# Substitutions in a minibinder against GH18144

The target is GH18144, from Deinococcus.

Target sequence: MTYQREKLWRVAADEPATPEGCATVLRIMRAHGRPMSLSLIVGRAAPMSARLVAACISDLIVMQEEVSINDAELFELERP

Starting minibinder: SVLDQLDEIVKQLKKNRGDKKAIFDLGMQLLRIIIALQMPEAIRKAKSIIKEGKNISSEEWAEKVINLTKEVIKELEAQ

All structures and outcomes here are computed predictions, and none has been tested by experiment.

## Design 1: Q29->F/R44->I

With Q29->F/R44->I, the design ranks lower than the starting binder, which remains the running best. In binder helix 2, Q29 hydrogen-bonds to the backbone of target V11 and packs against target V11 and A12. F29 rests against target D14 instead. In helix 3, R44 hydrogen-bonds to the backbone of target I69 and N70 and forms a salt bridge with target D71, whereas I44 only packs on I69.

Neither new side chain can make those polar bonds, and the pose shifts. Either loss could account for the outcome.

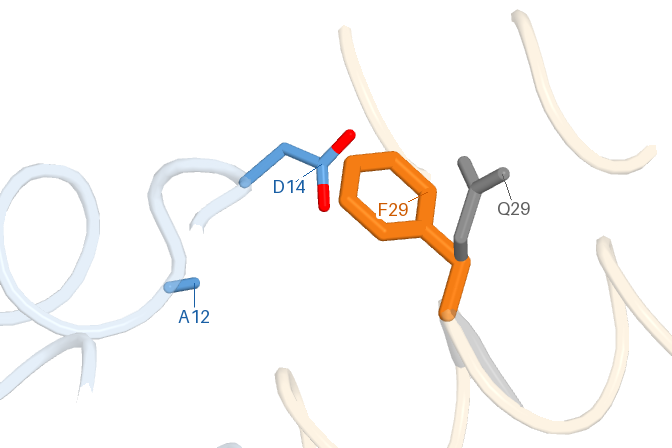
Q29->F near target A12 and D14, with the old binder laid onto the new pose, the old side chain gray, the new one orange and target residues blue. The close-ups each come from a single predicted structure, whose polar contacts are dashed; the text goes by what most predictions agree on, which may be fewer bonds.

## Design 2: K15->L/M28->L

K15->L/M28->L makes the modelled interaction much weaker, and the pair is dropped. K15, in binder helix 1, has no steady target contact, and L15 only grazes target Q4. In helix 2, M28 packs against target S58 and V62, but L28 hardly reaches S58.

Leucine is shorter and branched, so it may fail to fit where flexible methionine does. That is a plausible cause, though the effect of L15 cannot be separated from it.

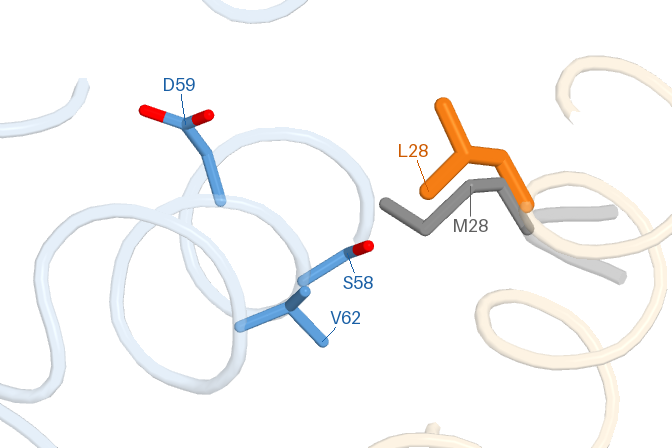
M28->L beside target S58, D59 and V62.

## Design 3: F24->K

Predicted affinity falls with F24->K, so phenylalanine stays. F24, in binder helix 2, packs against target M63, while lysine makes only glancing contact. An aromatic ring offers methionine's sulfur and methyl group a broad nonpolar face, which a thin chain with a charged tip probably cannot replace.

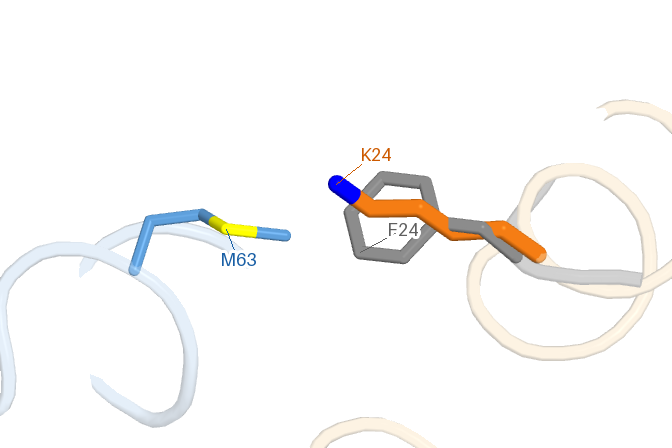
F24->K next to target M63.

## Design 4: K51->N

The K51->N design underperforms in silico and is set aside. From binder helix 3, K51 hydrogen-bonds to the backbone of target V62 and forms a salt bridge with target E65. Asparagine, shorter and neutral, loses both and just brushes V62. Binder I35 also loses its packing on target F75. Position 51 appears to need lysine's reach, its positive charge, or both.

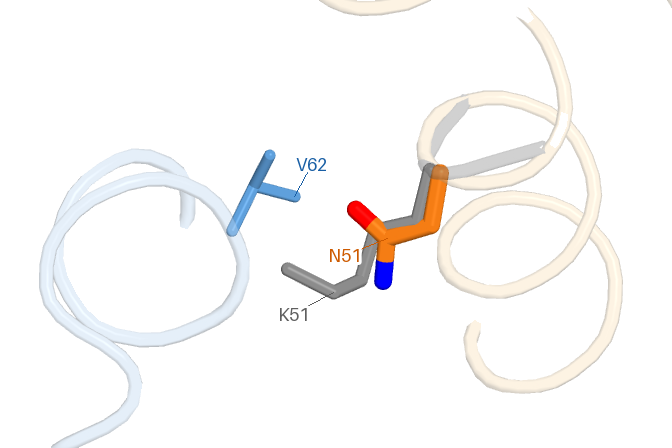
K51->N near target V62, with the old binder laid onto the new pose.

## Design 5: E8->Y/Q12->W

Under E8->Y/Q12->W, the modelled interface deteriorates, and neither substitution is kept. Both lie in binder helix 1, where E8 lightly touches target V11 and Q12 has no steady partner. Neither aromatic replacement finds a lasting contact. Large rings gain little without a surface to cover, but the contacts do not clearly explain the decline.

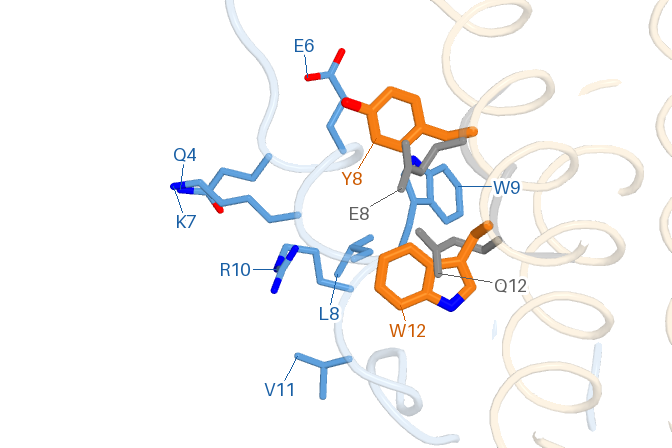
E8->Y/Q12->W with target Q4 and the stretch from E6 to V11.

## Design 6: K15->R

K15->R leaves the ranking about level, and the running best keeps its lysine. Neither side chain makes steady contact with the target from this spot in helix 1. The swap preserves a long, positively charged residue away from the interface, which fits the neutral outcome.

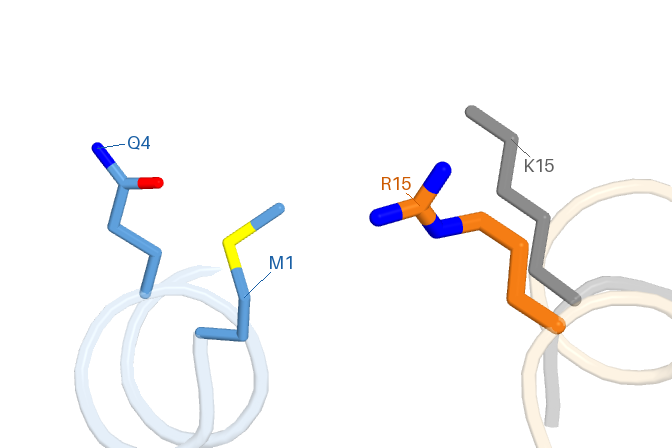
K15->R with target M1 and Q4.

## Design 7: F24->M

With F24->M, the modelled interaction gets weaker, and the substitution is discarded. Binder M24 still packs against target M63, as F24 does, so the loss is not a simple matter of a missing contact. Taken with the lysine in design 3, this suggests that nonpolar character alone is insufficient and that the ring's breadth or rigidity matters.

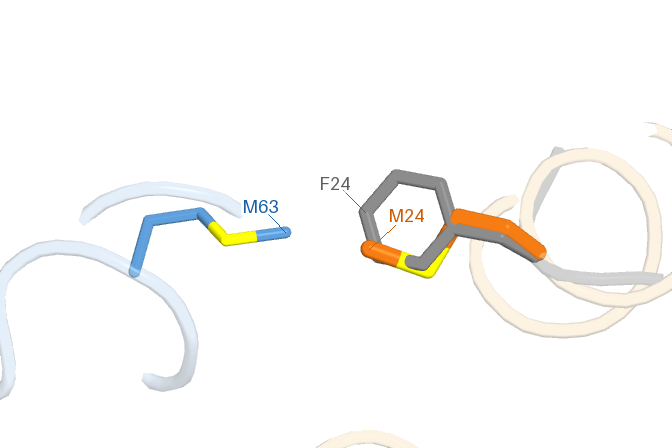
F24->M against target M63.

## Design 8: Q29->D

Q29->D ranks lower and is not carried forward. Binder Q29's packing on target V11 and A12 disappears, along with its hydrogen bond to the V11 backbone, and aspartate finds no steady replacement. The pose shifts, and binder I43 comes away from target F75.

Aspartate is shorter than glutamine and its charged side chain cannot donate a hydrogen bond. Phenylalanine also loses these contacts in design 1, so glutamine's length and neutral amide seem suited to this site.

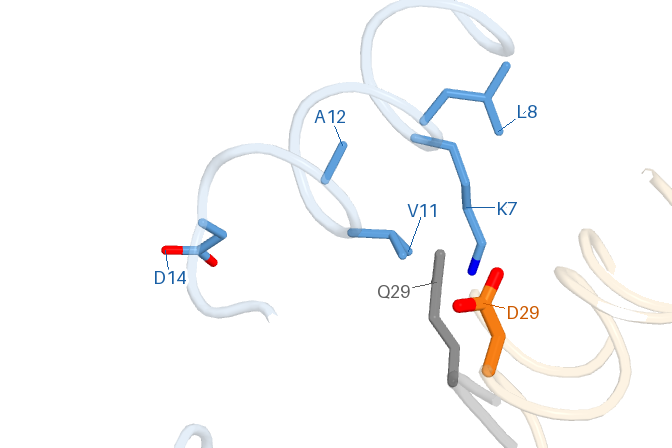
Q29->D with target K7, L8, V11, A12 and D14.

## Design 9: K15->R/I43->M

For K15->R/I43->M, predicted affinity falls, leaving the starting binder as the running best. Binder R15 again has no steady contact. In helix 3, M43 packs on target I69 and F75 just as I43 does, but neighboring binder R44 loses its hydrogen bond to the I69 backbone.

Because K15->R alone is neutral, I43->M is the likelier cause. Isoleucine's compact, branched shape may seat this helix better than a longer, floppier chain.

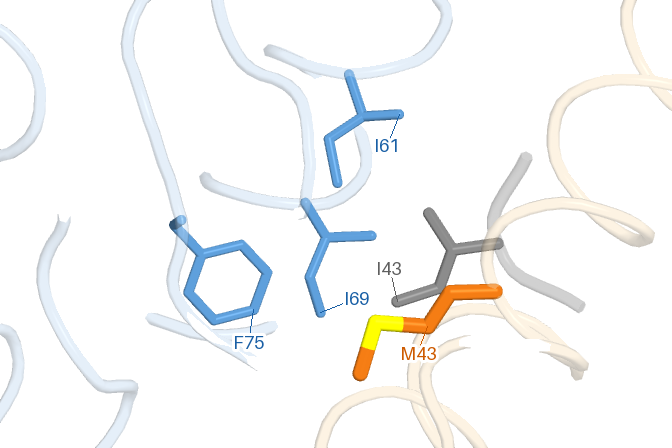
I43->M among target I61, I69 and F75.

## Design 10: I35->T

The modelled interface improves with I35->T, and this design becomes the running best. In binder helix 2, I35 packs against target L38, A54, I57, S58 and F75. Threonine keeps the packing on A54, I57 and F75, gives up L38, and hydrogen-bonds to S58. It is branched like isoleucine but smaller, with a hydroxyl that suits a serine beside a nonpolar patch.

The pose also shifts. Binder L31 gains packing on target V62, and binder Q38 gains hydrogen bonds to the backbone of target L38 and E73. Meanwhile, binder M28 leaves target S58 and V62, and binder I43 leaves F75. The benefit may come from this reseating as much as from the hydroxyl.

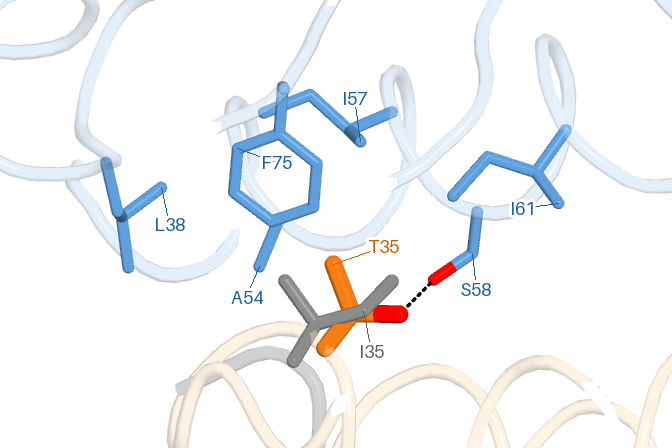
I35->T surrounded by target L38, A54, I57, S58, I61 and F75.

## Design 11: Q12->R/I43->F

Q12->R/I43->F ranks far lower than the running best and is abandoned. Before the change, binder Q12 packs on target W9, and binder I43 on target I61 and I69. Afterward, the predicted placement of the binder is too uncertain for new contacts to be read.

A phenyl ring might crowd the space that isoleucine fills, consistent with methionine's showing in design 9. However, R12 could also be responsible.

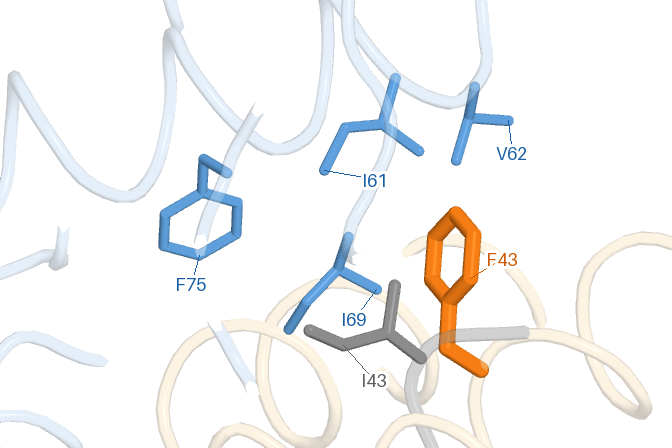
I43->F with target I61, V62, I69 and F75.

## Design 12: L31->A/Q38->E

With L31->A/Q38->E, the modelled interaction gets stronger, and both substitutions join T35 in the new running best. In binder helix 2, L31 packs on target S58 and V62, and its backbone hydrogen-bonds to S58. Alanine only skims these residues. In the following loop, binder E38 retains Q38's packing on target L38 and F75 and its hydrogen bond to the L38 backbone, but loses the bond to the backbone of target E73.

Nearby, binder M28 gains packing on target V62 and M63, and binder T35 trades its hydrogen bond to S58 for packing. Binder L26 loses contact with target W9. Trimming position 31 may let helix 2 settle differently against the target, although this comparison alone cannot divide the credit between the substitutions.

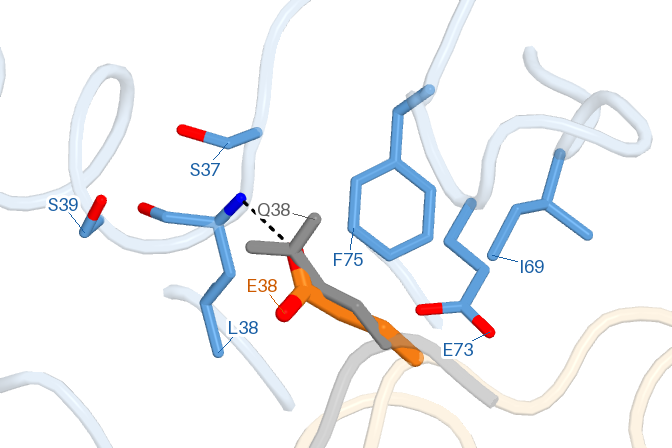
Q38->E with target S37, L38, S39, I69, E73 and F75.

## Design 13: A31->L/A42->P

A31->L/A42->P ranks about the same as the running best, which is retained. Binder L31 packs on target S58 and V62 again. Binder T35 returns from packing on S58 to hydrogen-bonding with it, and binder M28 loses target V62 and M63. Position 42 has no steady target contact as alanine or proline. It lies near the start of helix 3, where proline is generally easier to accommodate than in mid-helix.

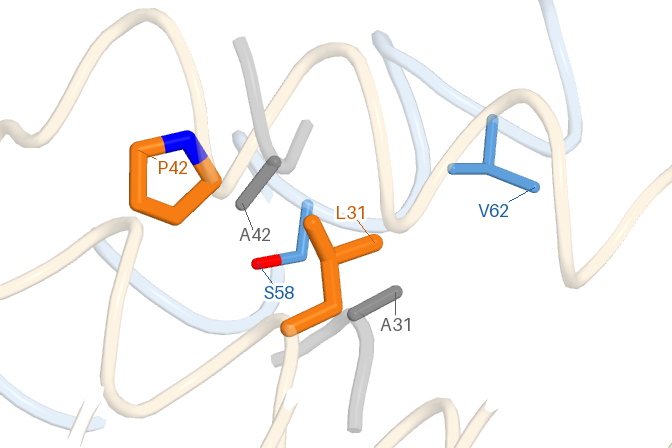
A31->L/A42->P with target S58 and V62.

## Design 14: A31->L

On its own, A31->L underperforms in silico, so alanine stays. Leucine turns the light touch on target S58 and V62 into real packing, and binder T35 swaps packing on S58 for a hydrogen bond. Once more, binder M28 loses target V62 and M63.

This isolates position 31: with E38 present, the predictions prefer alanine to leucine, perhaps because it leaves room for M28. The proline in design 13 seems to offset the penalty, for reasons the contacts do not reveal.

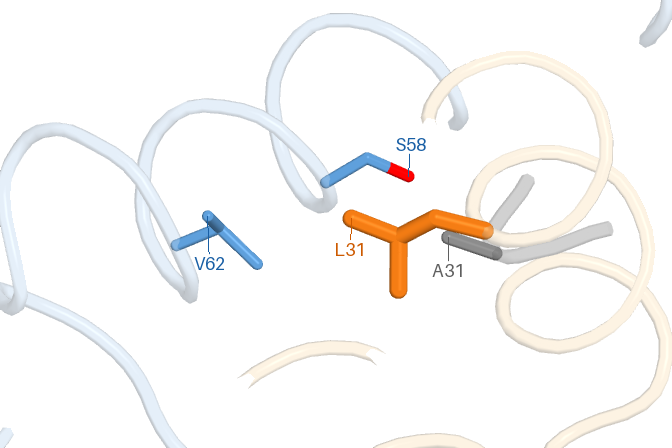
A31->L beside target S58 and V62.

## Design 15: K14->E/A31->L

Predicted affinity falls with K14->E/A31->L, and the running best is unchanged. Position 14, in binder helix 1, has no steady target contact with either charge. L31 packs on target S58 and V62 with the same consequences for binder M28 and T35 as in design 14. Leucine alone could explain the outcome, and the charge reversal brings no evident rescue.

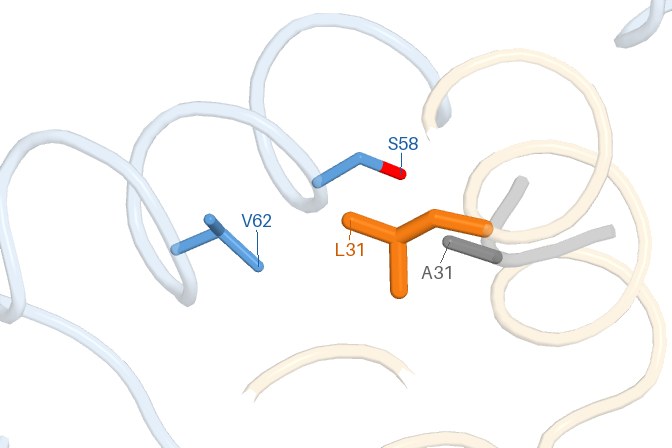
A31->L in the design that also carries K14->E, with target S58 and V62.

## Design 16: A31->G

A31->G makes little difference to the ranking, and alanine is kept. Glycine removes the methyl group that brushes target S58 and V62, while the backbone at binder positions 31 and 32 gains hydrogen bonds to S58. This supports the idea that smallness matters more here than side-chain packing. Glycine's usual cost to helix stability might cancel any benefit from the new bonds.

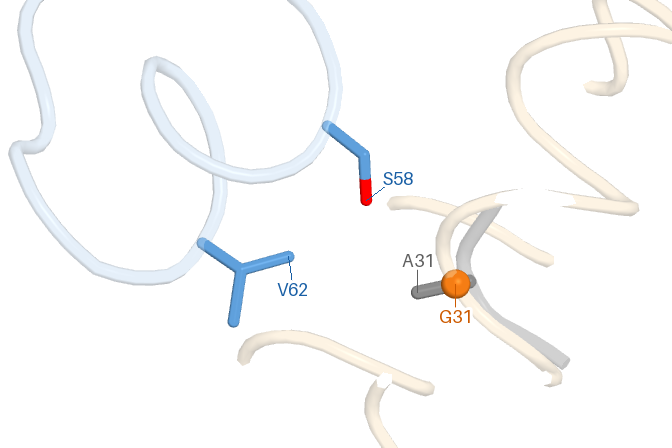
A31->G next to target S58 and V62.

## Design 17: I9->Y

The I9->Y design ranks lower and is not adopted. Neither isoleucine nor tyrosine makes steady target contact from this position in helix 1, so the interface contacts offer no explanation. A bulkier ring may disturb the packing among the binder's own helices.

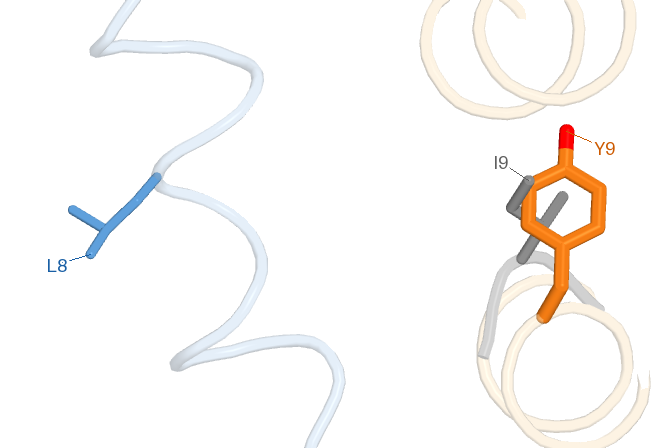
I9->Y with target L8.

## The final design and what the target wants

The overall best is design 12, carrying L31->A/I35->T/Q38->E. It ranks far higher than the starting binder, and its interface is predicted with confidence.

Final sequence: SVLDQLDEIVKQLKKNRGDKKAIFDLGMQLARIITALEMPEAIRKAKSIIKEGKNISSEEWAEKVINLTKEVIKELEAQ

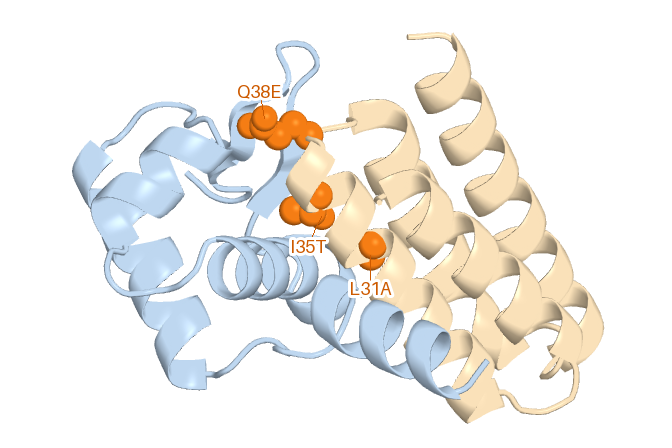
The whole final complex, with the target pale blue, the binder pale orange and the side chains that differ from the start as orange spheres.

Along binder helix 2, the predictions favor an aromatic F24 against target M63, a flexible M28 against target V62 and M63, and glutamine at 29 beside target A12. They prefer small residues facing target S58: alanine or glycine at 31, and threonine at 35, which also packs on target I57 and F75. Threonine's hydrogen bond to S58 appears dispensable, since the final design lacks it. Binder E38 holds the loop against target L38 and F75, though its advantage over glutamine is not established.

Along helix 3, the favored design uses a compact, branched I43 against target I61 and I69, with binder P40 and I50 adding packing on target I69 and V62, respectively. Long, positive side chains meet the target's acids: binder R44 pairs with D71, and binder K47 and K51 with E65. R44 and K51 also bond to the target backbone. Of these charged positions, only 51 is tested alone.

The predictions argue against replacing the ring at 24, putting aspartate at 29, restoring leucine at 31 by itself, or shortening and neutralizing K51. Less certainly, they discourage leucine at 28, longer or bulkier residues at 43, and a nonpolar residue at 44. Aromatic residues added at positions 8, 9 and 12 of helix 1 find no steady partner and bring no predicted gain.